# Side-chain swaps in a nanobody against a DUF4145 protein

The target is a DUF4145 domain-containing protein from Stenotrophomonas: MSTYTAFVELAFERLNKELAIPKGFAVALYKEEDSWSFISKLAQLVEAVFTRAVVDALREPLIFDVISNLPQEVRINFLRKMNIIDSEQKSMFKAVAEIRNQYIHDLSNIDVPLDAYIKNLEDGARKGLFKRFKPYFVDPKMSIEEFISQCRPQVFHVCVLELLKVHGKVSSINIQKDHEAFRLQQAGRLLPAKKHGEMLPLDRLTVSSYVTQARDVLKREGLLVSEFK

The starting nanobody, numbered sequentially along its chain: EVQLQASGGGLVQPGGSLRLSCAASGIKYPFSLMSWYRQAPGKQREVVATILINGEAFYQDSVEGRFTISRDMAKNTVYLQMNSLKPEDTAVYFCNAGNFSNPEKEYWGQGTQVTVSS

A model of the two together, with the target as the first chain:
Amino acid sequence: MSTYTAFVELAFERLNKELAIPKGFAVALYKEEDSWSFISKLAQLVEAVFTRAVVDALREPLIFDVISNLPQEVRINFLRKMNIIDSEQKSMFKAVAEIRNQYIHDLSNIDVPLDAYIKNLEDGARKGLFKRFKPYFVDPKMSIEEFISQCRPQVFHVCVLELLKVHGKVSSINIQKDHEAFRLQQAGRLLPAKKHGEMLPLDRLTVSSYVTQARDVLKREGLLVSEFK
Amino acid sequence: EVQLQASGGGLVQPGGSLRLSCAASGIKYPFSLMSWYRQAPGKQREVVATILINGEAFYQDSVEGRFTISRDMAKNTVYLQMNSLKPEDTAVYFCNAGNFSNPEKEYWGQGTQVTVSS
Repeated sequence: MSTYTAFVELAFERLNKELAIPKGFAVALYKEEDSWSFISKLAQLVEAVFTRAVVDALREPLIFDVISNLPQEVRINFLRKMNIIDSEQKSMFKAVAEIRNQYIHDLSNIDVPLDAYIKNLEDGARKGLFKRFKPYFVDPKMSIEEFISQCRPQVFHVCVLELLKVHGKVSSINIQKDHEAFRLQQAGRLLPAKKHGEMLPLDRLTVSSYVTQARDVLKREGLLVSEFK
Repeated sequence: EVQLQASGGGLVQPGGSLRLSCAASGIKYPFSLMSWYRQAPGKQREVVATILINGEAFYQDSVEGRFTISRDMAKNTVYLQMNSLKPEDTAVYFCNAGNFSNPEKEYWGQGTQVTVSS
């Protein structure tokens, strides 16, 4: 097992668990020797992750079928509007979709290796494609010639790493929402019902007052074993 | 000639901590990625953690939250801070390094034994 294979497995393990993707899928995709199959499967993975990201960001599981049936550009635009991806990520992911579309819509590409496909692009299109991936290279010194010769692992790396960031961004936003909802619920439980004439610490509200009261309640209930420092 | 020298292993009680180090020598450029692997007796070698040249790190599920991989770019050294150690962490730990531009060429350090005795 090479270092590269182990890295791919670790980097994708989080997505595999949270999206119920079969173990070893990312390794099998990377090892896919047929470029048509490779780009088609990679693009489908991007679409699946983006569908889940839109649904999760909106917190509306019932719309999954609607989102999954949209064109990829629409899902990309949703994530851009929600600031889950930036304009450079949008450009890069659109490039992946464009390459996949060229393979699907032109049967002359069915047996064309990805490096040959990129090499045969018109000069401006080839340089443009390189520039859309370049910000994401782990090795920032990679030349266009090196990119073309290693395009499959490089396109795969960039997609995998940026998909992890998309997933992490949505997860972080939702965790923050859950933590804020939990804190508000706990504050409501610790605050006594408003009562006329009652002298409660919360009636003289500060943030430190709330923290002090919560700590005192927890200490009285035996839920704190140490003093505040 | 490229050499990786791992150190810092030892015997520790459950709940203890250890810090492994792996220094790279004989290189002109920092590696794209450096990793820690471990091999317990009778088991296959498995990857524990990986860190990229840009600082991004990835962990095996069983160690996430307990282990921290880091690197010192100036010293060409990778570290594995292992906290809350468990008997199942007992293994020979190996450092590994490679580059994305040539993923078939990888370098291994000698193992360092970590033993967590209950």

Nothing here was tested in a lab; all structures and effects on binding are a model's predictions.

## 1. Candidate L33H, F100E

Do L33H and F100E favour binding or disfavour it? They are predicted to disfavour it, so the starting design remains the running best. The swaps put polar side chains in place of hydrophobic ones in the binder's CDR1 and CDR3 loops. Neither design can be placed reliably on the target, so no contact explains the drop.

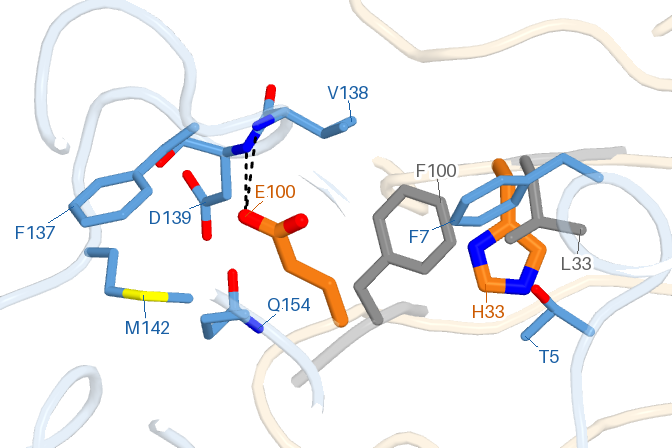
L33H and F100E are shown with target Phe7, Val138 and Asp139, with old side chains gray, new ones orange and target residues blue. These views use one predicted model apiece and draw its polar contacts as dashes; a bond that most other predictions lack is treated as absent in the text.

## 2. Candidate L52S, F100P, S101G

Would L52S, F100P and S101G hurt how this binder sticks? Yes, they are predicted to hurt, and are dropped. CDR2 loses a leucine, while CDR3 gives up an aromatic ring and gains a rigid proline beside a flexible glycine. Losing hydrophobic surface may matter, but the binding position is still uncertain.

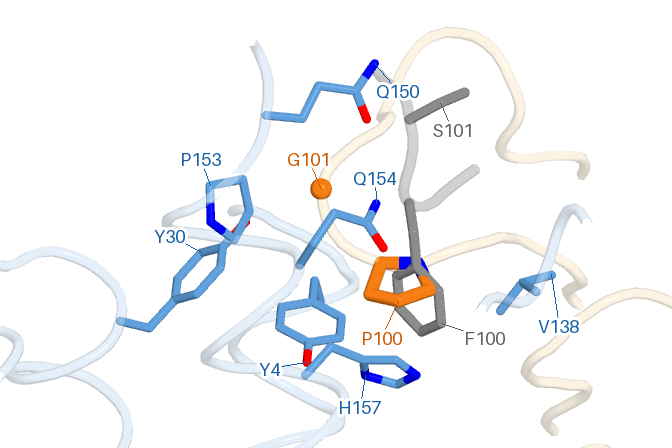
F100P and S101G are shown with target Tyr4, Pro153 and His157.

## 3. Candidate L33T

Is L33T worth making? Probably not; binding is predicted to fall, so the binder keeps Leu33. Threonine is shorter and more polar, and perhaps offers too little hydrophobic surface here, though there are no dependable contacts to check this against.

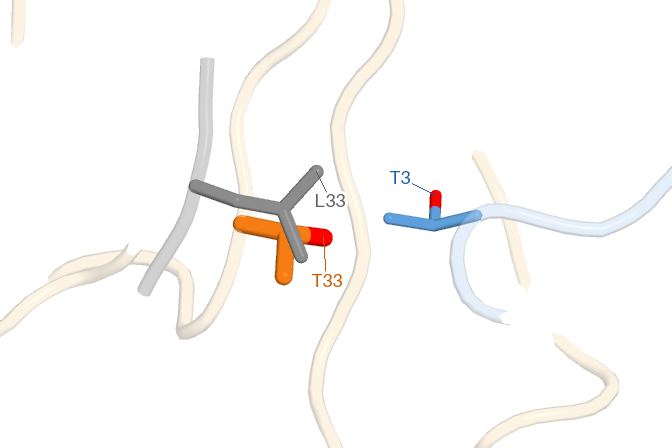
L33T is shown with target Thr3.

## 4. Candidate L52V, I53L, S101D

Do L52V, I53L and S101D help binding or hinder it? Neither, the prediction suggests, and the running best stands. The CDR2 swaps reshape aliphatic side chains, and the CDR3 swap adds a negative charge. The binder still finds no clear place on the target.

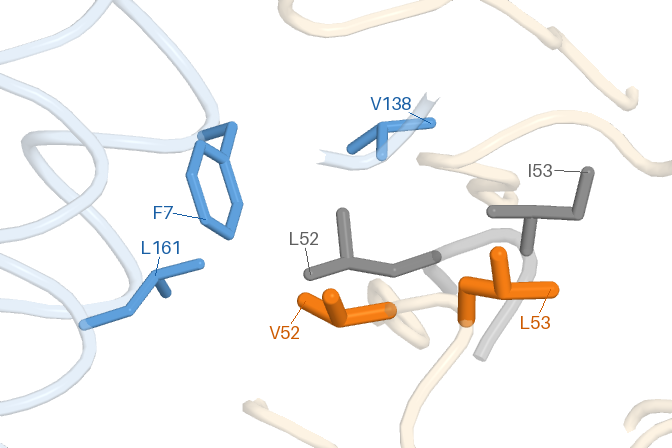
L52V and I53L are shown with target Phe7, Val138 and Leu161.

## 5. Candidate P30F, P103A

Would P30F and P103A weaken the binder's hold? No, they should help greatly, and this candidate becomes the running best. The binder now takes up a defined position, yet neither its Phe30 in CDR1 nor its Ala103 in CDR3 keeps a consistent contact with the target. Proline restricts the backbone, so removing it may let one or both loops take a more suitable shape.

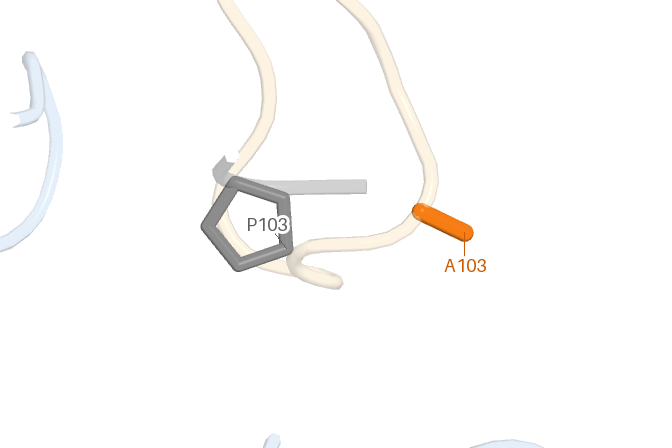
P103A is shown with the old binder overlaid on the new pose and no target residue near enough to draw.

## 6. Candidate L52A, G98F, N102R

What about L52A, G98F and N102R: are they worthwhile? Probably, yes. A large gain in binding is predicted, and all three are carried forward. In CDR3, Phe98 lies against target Tyr4, where glycine made no lasting contact. Binder Asn102 only grazed target Tyr30 and Arg152, whereas Arg102 forms salt bridges with Asp139 and Glu146 and a backbone hydrogen bond with Gln150. In CDR2, the smaller Ala52 gives up target Phe7 but keeps Leu161.

Elsewhere, binder Asn54 and Glu104 gain hydrogen bonds to target Glu162 and Tyr30 respectively, and binder Glu56 meets target Lys165. Binder Val47 leaves target Ala6, Asn96 eases away from Thr3, and Phe100 loses its backbone hydrogen bond to Tyr30. The added ring and complementary charge both plausibly help, but no swap can be credited alone.

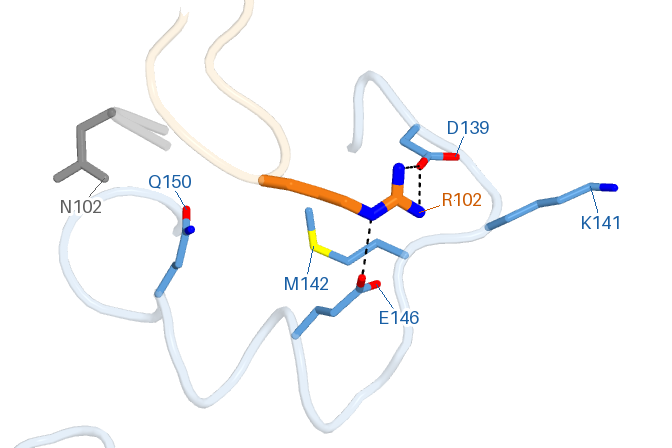
N102R is shown with target Asp139, Glu146 and Gln150, with the old binder overlaid on the new pose.

## 7. Candidate L33N, F58V, A103L

Do L33N, F58V and A103L work for binding or against it? Strongly against it, by prediction, and they are discarded. In the running best, binder Leu33 touches target Tyr4 and Phe7, while Phe58 in CDR2 spans the helical patch of Phe7, Leu10, Ala11, Leu161 and Leu164. Binder Ala103 only brushes target Gln150. After the swaps, the binding position becomes uncertain. A polar asparagine and a short valine probably cover those hydrophobic surfaces poorly.

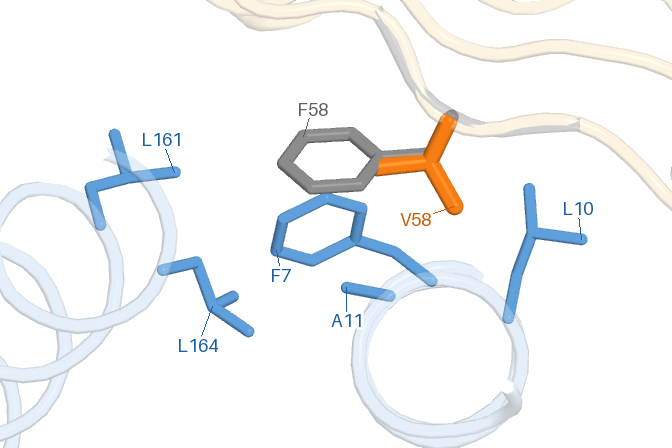
F58V is shown with target Phe7, Leu10, Ala11, Leu161 and Leu164, with the variant overlaid on the earlier pose.

## 8. Candidate L33Y, F98L

Would L33Y and F98L harm binding? Yes, they are predicted to harm it badly, and neither is kept. Binder Leu33 and Phe98 both rest against target Tyr4, with Leu33 also reaching Phe7. Gaining a ring at one position and losing one at the other leaves no reliable placement, suggesting that shape matters at this shared surface.

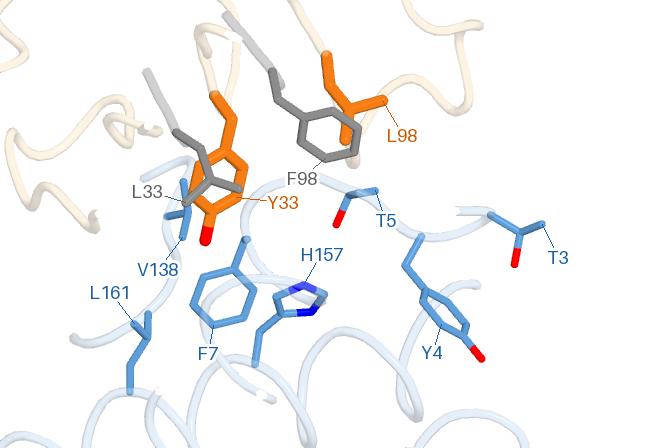
L33Y and F98L are shown with target Tyr4, Phe7 and His157.

## 9. Candidate L33F

Is L33F worth trying? Probably not; predicted binding falls steeply, and Leu33 stays. Phenylalanine is hydrophobic too, yet this swap alone leaves the model unable to seat the binder. The space beside target Tyr4 and Phe7 seems to suit leucine's size and branching better than a broad, rigid ring.

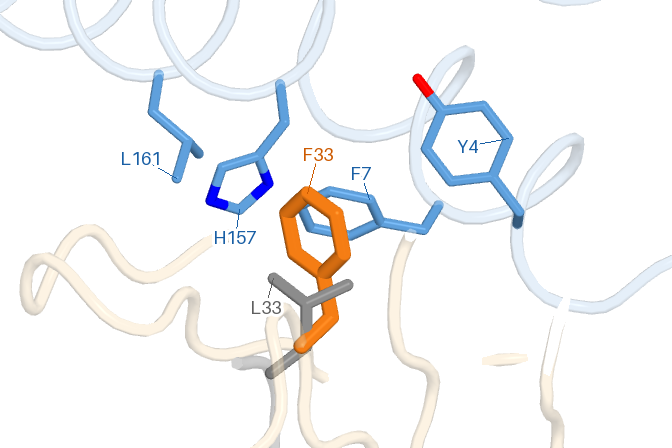
L33F is shown with target Tyr4, Phe7, His157 and Leu161.

## 10. Candidate F58L

Does F58L favour binding or disfavour it? It is predicted to disfavour it heavily, so Phe58 is retained. Leucine still reaches target Phe7 and Leu10, but not Ala11, Leu161 or Leu164, and the binder shifts. Its Ala52 moves from target Leu161 to Val138, its Asn54 loses the hydrogen bond to Glu162, and its Glu56 leaves Lys165. New contacts from binder Tyr37 and Val47 to target Ala6 do not compensate. The ring appears to anchor CDR2 by bridging the helices.

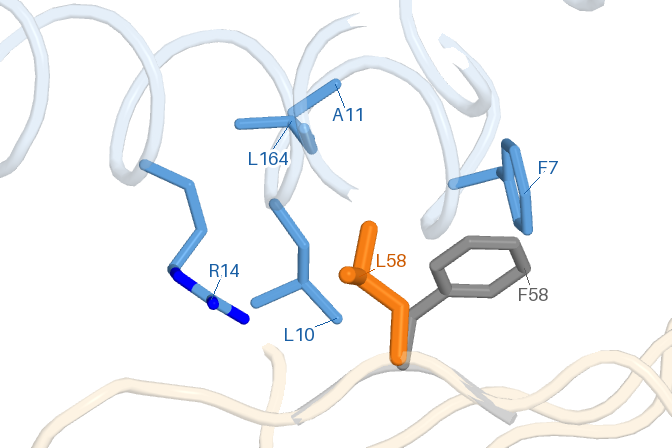
F58L is shown with target Phe7, Leu10, Ala11 and Leu164, with the old binder overlaid on the new pose.

## 11. Candidate I53F

Would I53F hurt the binder's grip? No, it should actually help, and this candidate becomes the running best. Both isoleucine and phenylalanine at this CDR2 position sit against Val138 in a target loop. The ring may cover that valine more fully, though the unchanged partner leaves the reason open.

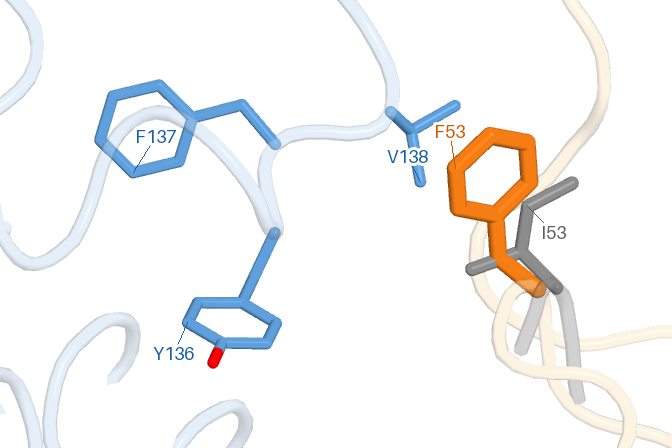
I53F is shown with target Tyr136, Phe137 and Val138.

## 12. Candidate E56D, F58P, F98D

Is there a case for E56D, F58P and F98D? Probably not; a sharp fall in binding is predicted, and they are set aside. Binder Glu56 had met target Lys165, Phe58 the hydrophobic helical patch, and Phe98 the ring of Tyr4. Now no dependable arrangement emerges. Replacing the aromatic side chains with a proline and a charged aspartate is the likely trouble, and shortening Glu56 could add to it.

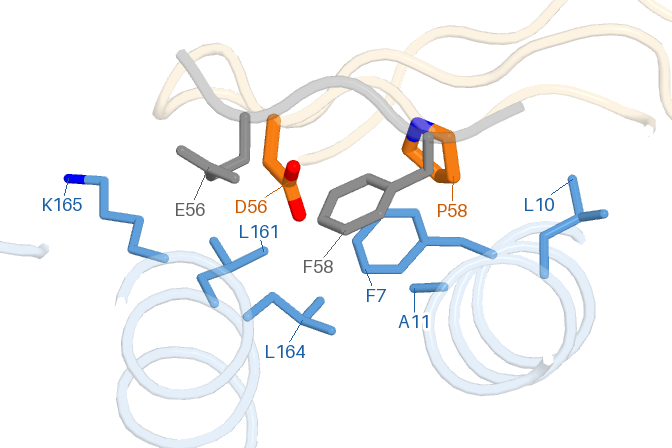
E56D and F58P are shown with target Phe7, Leu10, Leu161 and Lys165.

## 13. Candidate Y29H, E106H

Do Y29H and E106H strengthen binding or weaken it? They are predicted to weaken it greatly, and the running best is unchanged. In CDR1, His29 keeps tyrosine's contact with target Asp139 but loses Pro140. In CDR3, His106 touches and hydrogen-bonds to target Thr3 just as glutamate did. The binder shifts, however, and its framework Asp61 loses a salt bridge with target Lys17. That may matter more than the modest local changes.

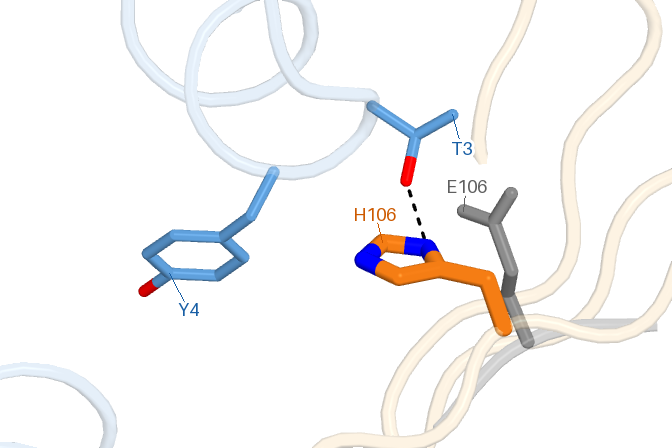
E106H is shown with target Thr3 and Tyr4.

## 14. Candidate F53L, N96Q, N99I

Would F53L, N96Q and N99I cost any binding? Yes, a great deal is predicted to be lost, so none is adopted. Binder Leu53 still meets target Val138. In CDR3, Gln96 presses closer to target Thr3 than asparagine did, and Ile99 only skims Val138, as before. These contacts do not explain so large a drop, although it fits a preference for a ring at position 53.

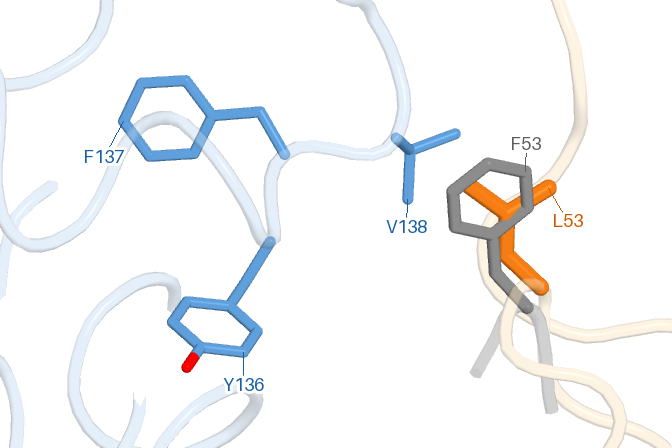
F53L is shown with target Tyr136, Phe137 and Val138.

## 15. Candidate F30S, F58L, F100W

Are F30S, F58L and F100W worth making together? Probably not; binding is predicted to fall a long way, and they are left behind. Binder Ser30 loses phenylalanine's faint touch on target Val138, and Leu58 again misses Leu161 and Leu164. Binder Trp100 keeps target His157 but trades Tyr4 and Pro153 for Val138. The binder's Leu33 also loses Tyr4 and His157, and its Asn54 loses the bond to Glu162. F58L was very damaging alone, so the other swaps are hard to judge.

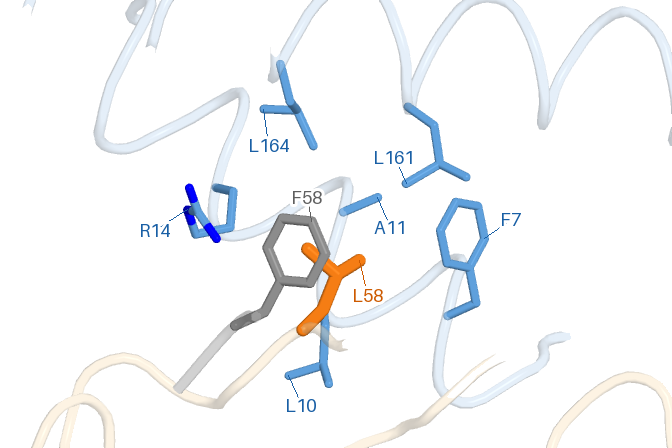
F58L is shown with target Phe7, Leu10, Ala11, Leu161 and Leu164.

## 16. Candidate Y29R

Does Y29R favour binding or disfavour it? Neither, it seems; predicted binding is about the same, and the binder keeps Tyr29. Arginine stays against target Asp139 and adds a salt bridge to it, but gives up Pro140. The charge pairing may simply offset the lost ring contact.

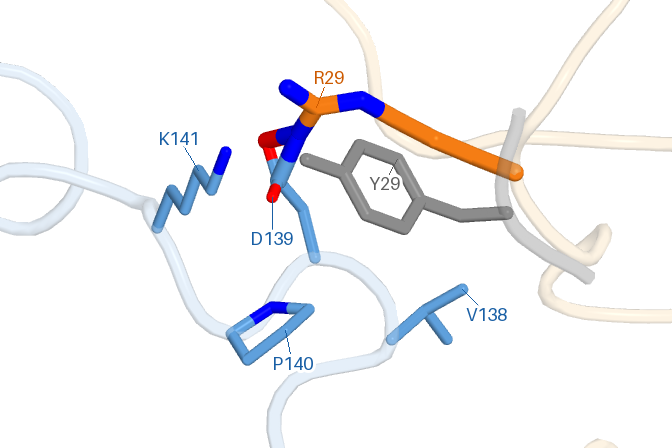
Y29R is shown with target Val138, Asp139, Pro140 and Lys141.

## What does this target want from a binder?

The overall best is candidate 11, which carries P30F, L52A, I53F, G98F, N102R and P103A. It has a confidently modelled interface and is predicted to bind far better than the start.

Its sequence is: EVQLQASGGGLVQPGGSLRLSCAASGIKYFFSLMSWYRQAPGKQREVVATIAFNGEAFYQDSVEGRFTISRDMAKNTVYLQMNSLKPEDTAVYFCNAFNFSRAEKEYWGQGTQVTVSS

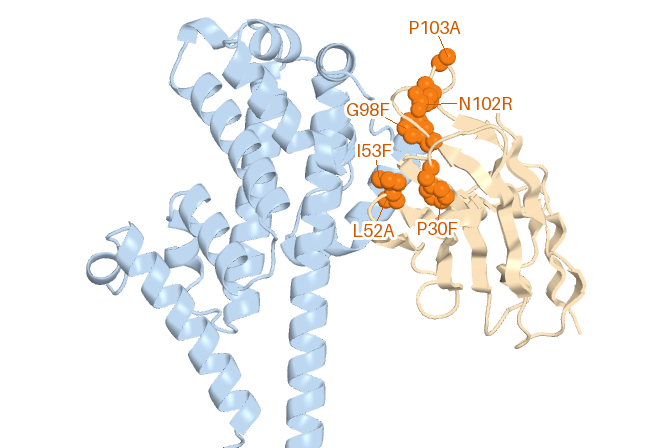
The whole final complex is shown with the target pale blue, the binder pale orange and side chains that differ from the start as orange spheres.

The predictions favour closely fitted hydrophobic side chains over the target's helices. The clearest cases are binder Phe58, spanning target Phe7, Leu10, Ala11, Leu161 and Leu164, and binder Leu33, against Tyr4, Phe7 and His157. They also favour binder Phe53 on target Val138. Binder Phe98 meets target Tyr4, Phe100 meets Tyr4, Pro153 and His157, and a small Ala52 meets Leu161, though these positions were never changed alone.

Around this core, the favoured design pairs opposite charges: binder Arg102 with target Asp139, Asp61 with Lys17, and Glu64 with Arg14. Binder Asn54 and Glu106 hydrogen-bond to target Glu162 and Thr3 respectively. Position 29 accepts either tyrosine or arginine.

The predictions argue against shrinking Phe58, making Leu33 polar or aromatic, and keeping prolines at both 30 and 103. They also suggest that an extra salt bridge need not help when it displaces another contact.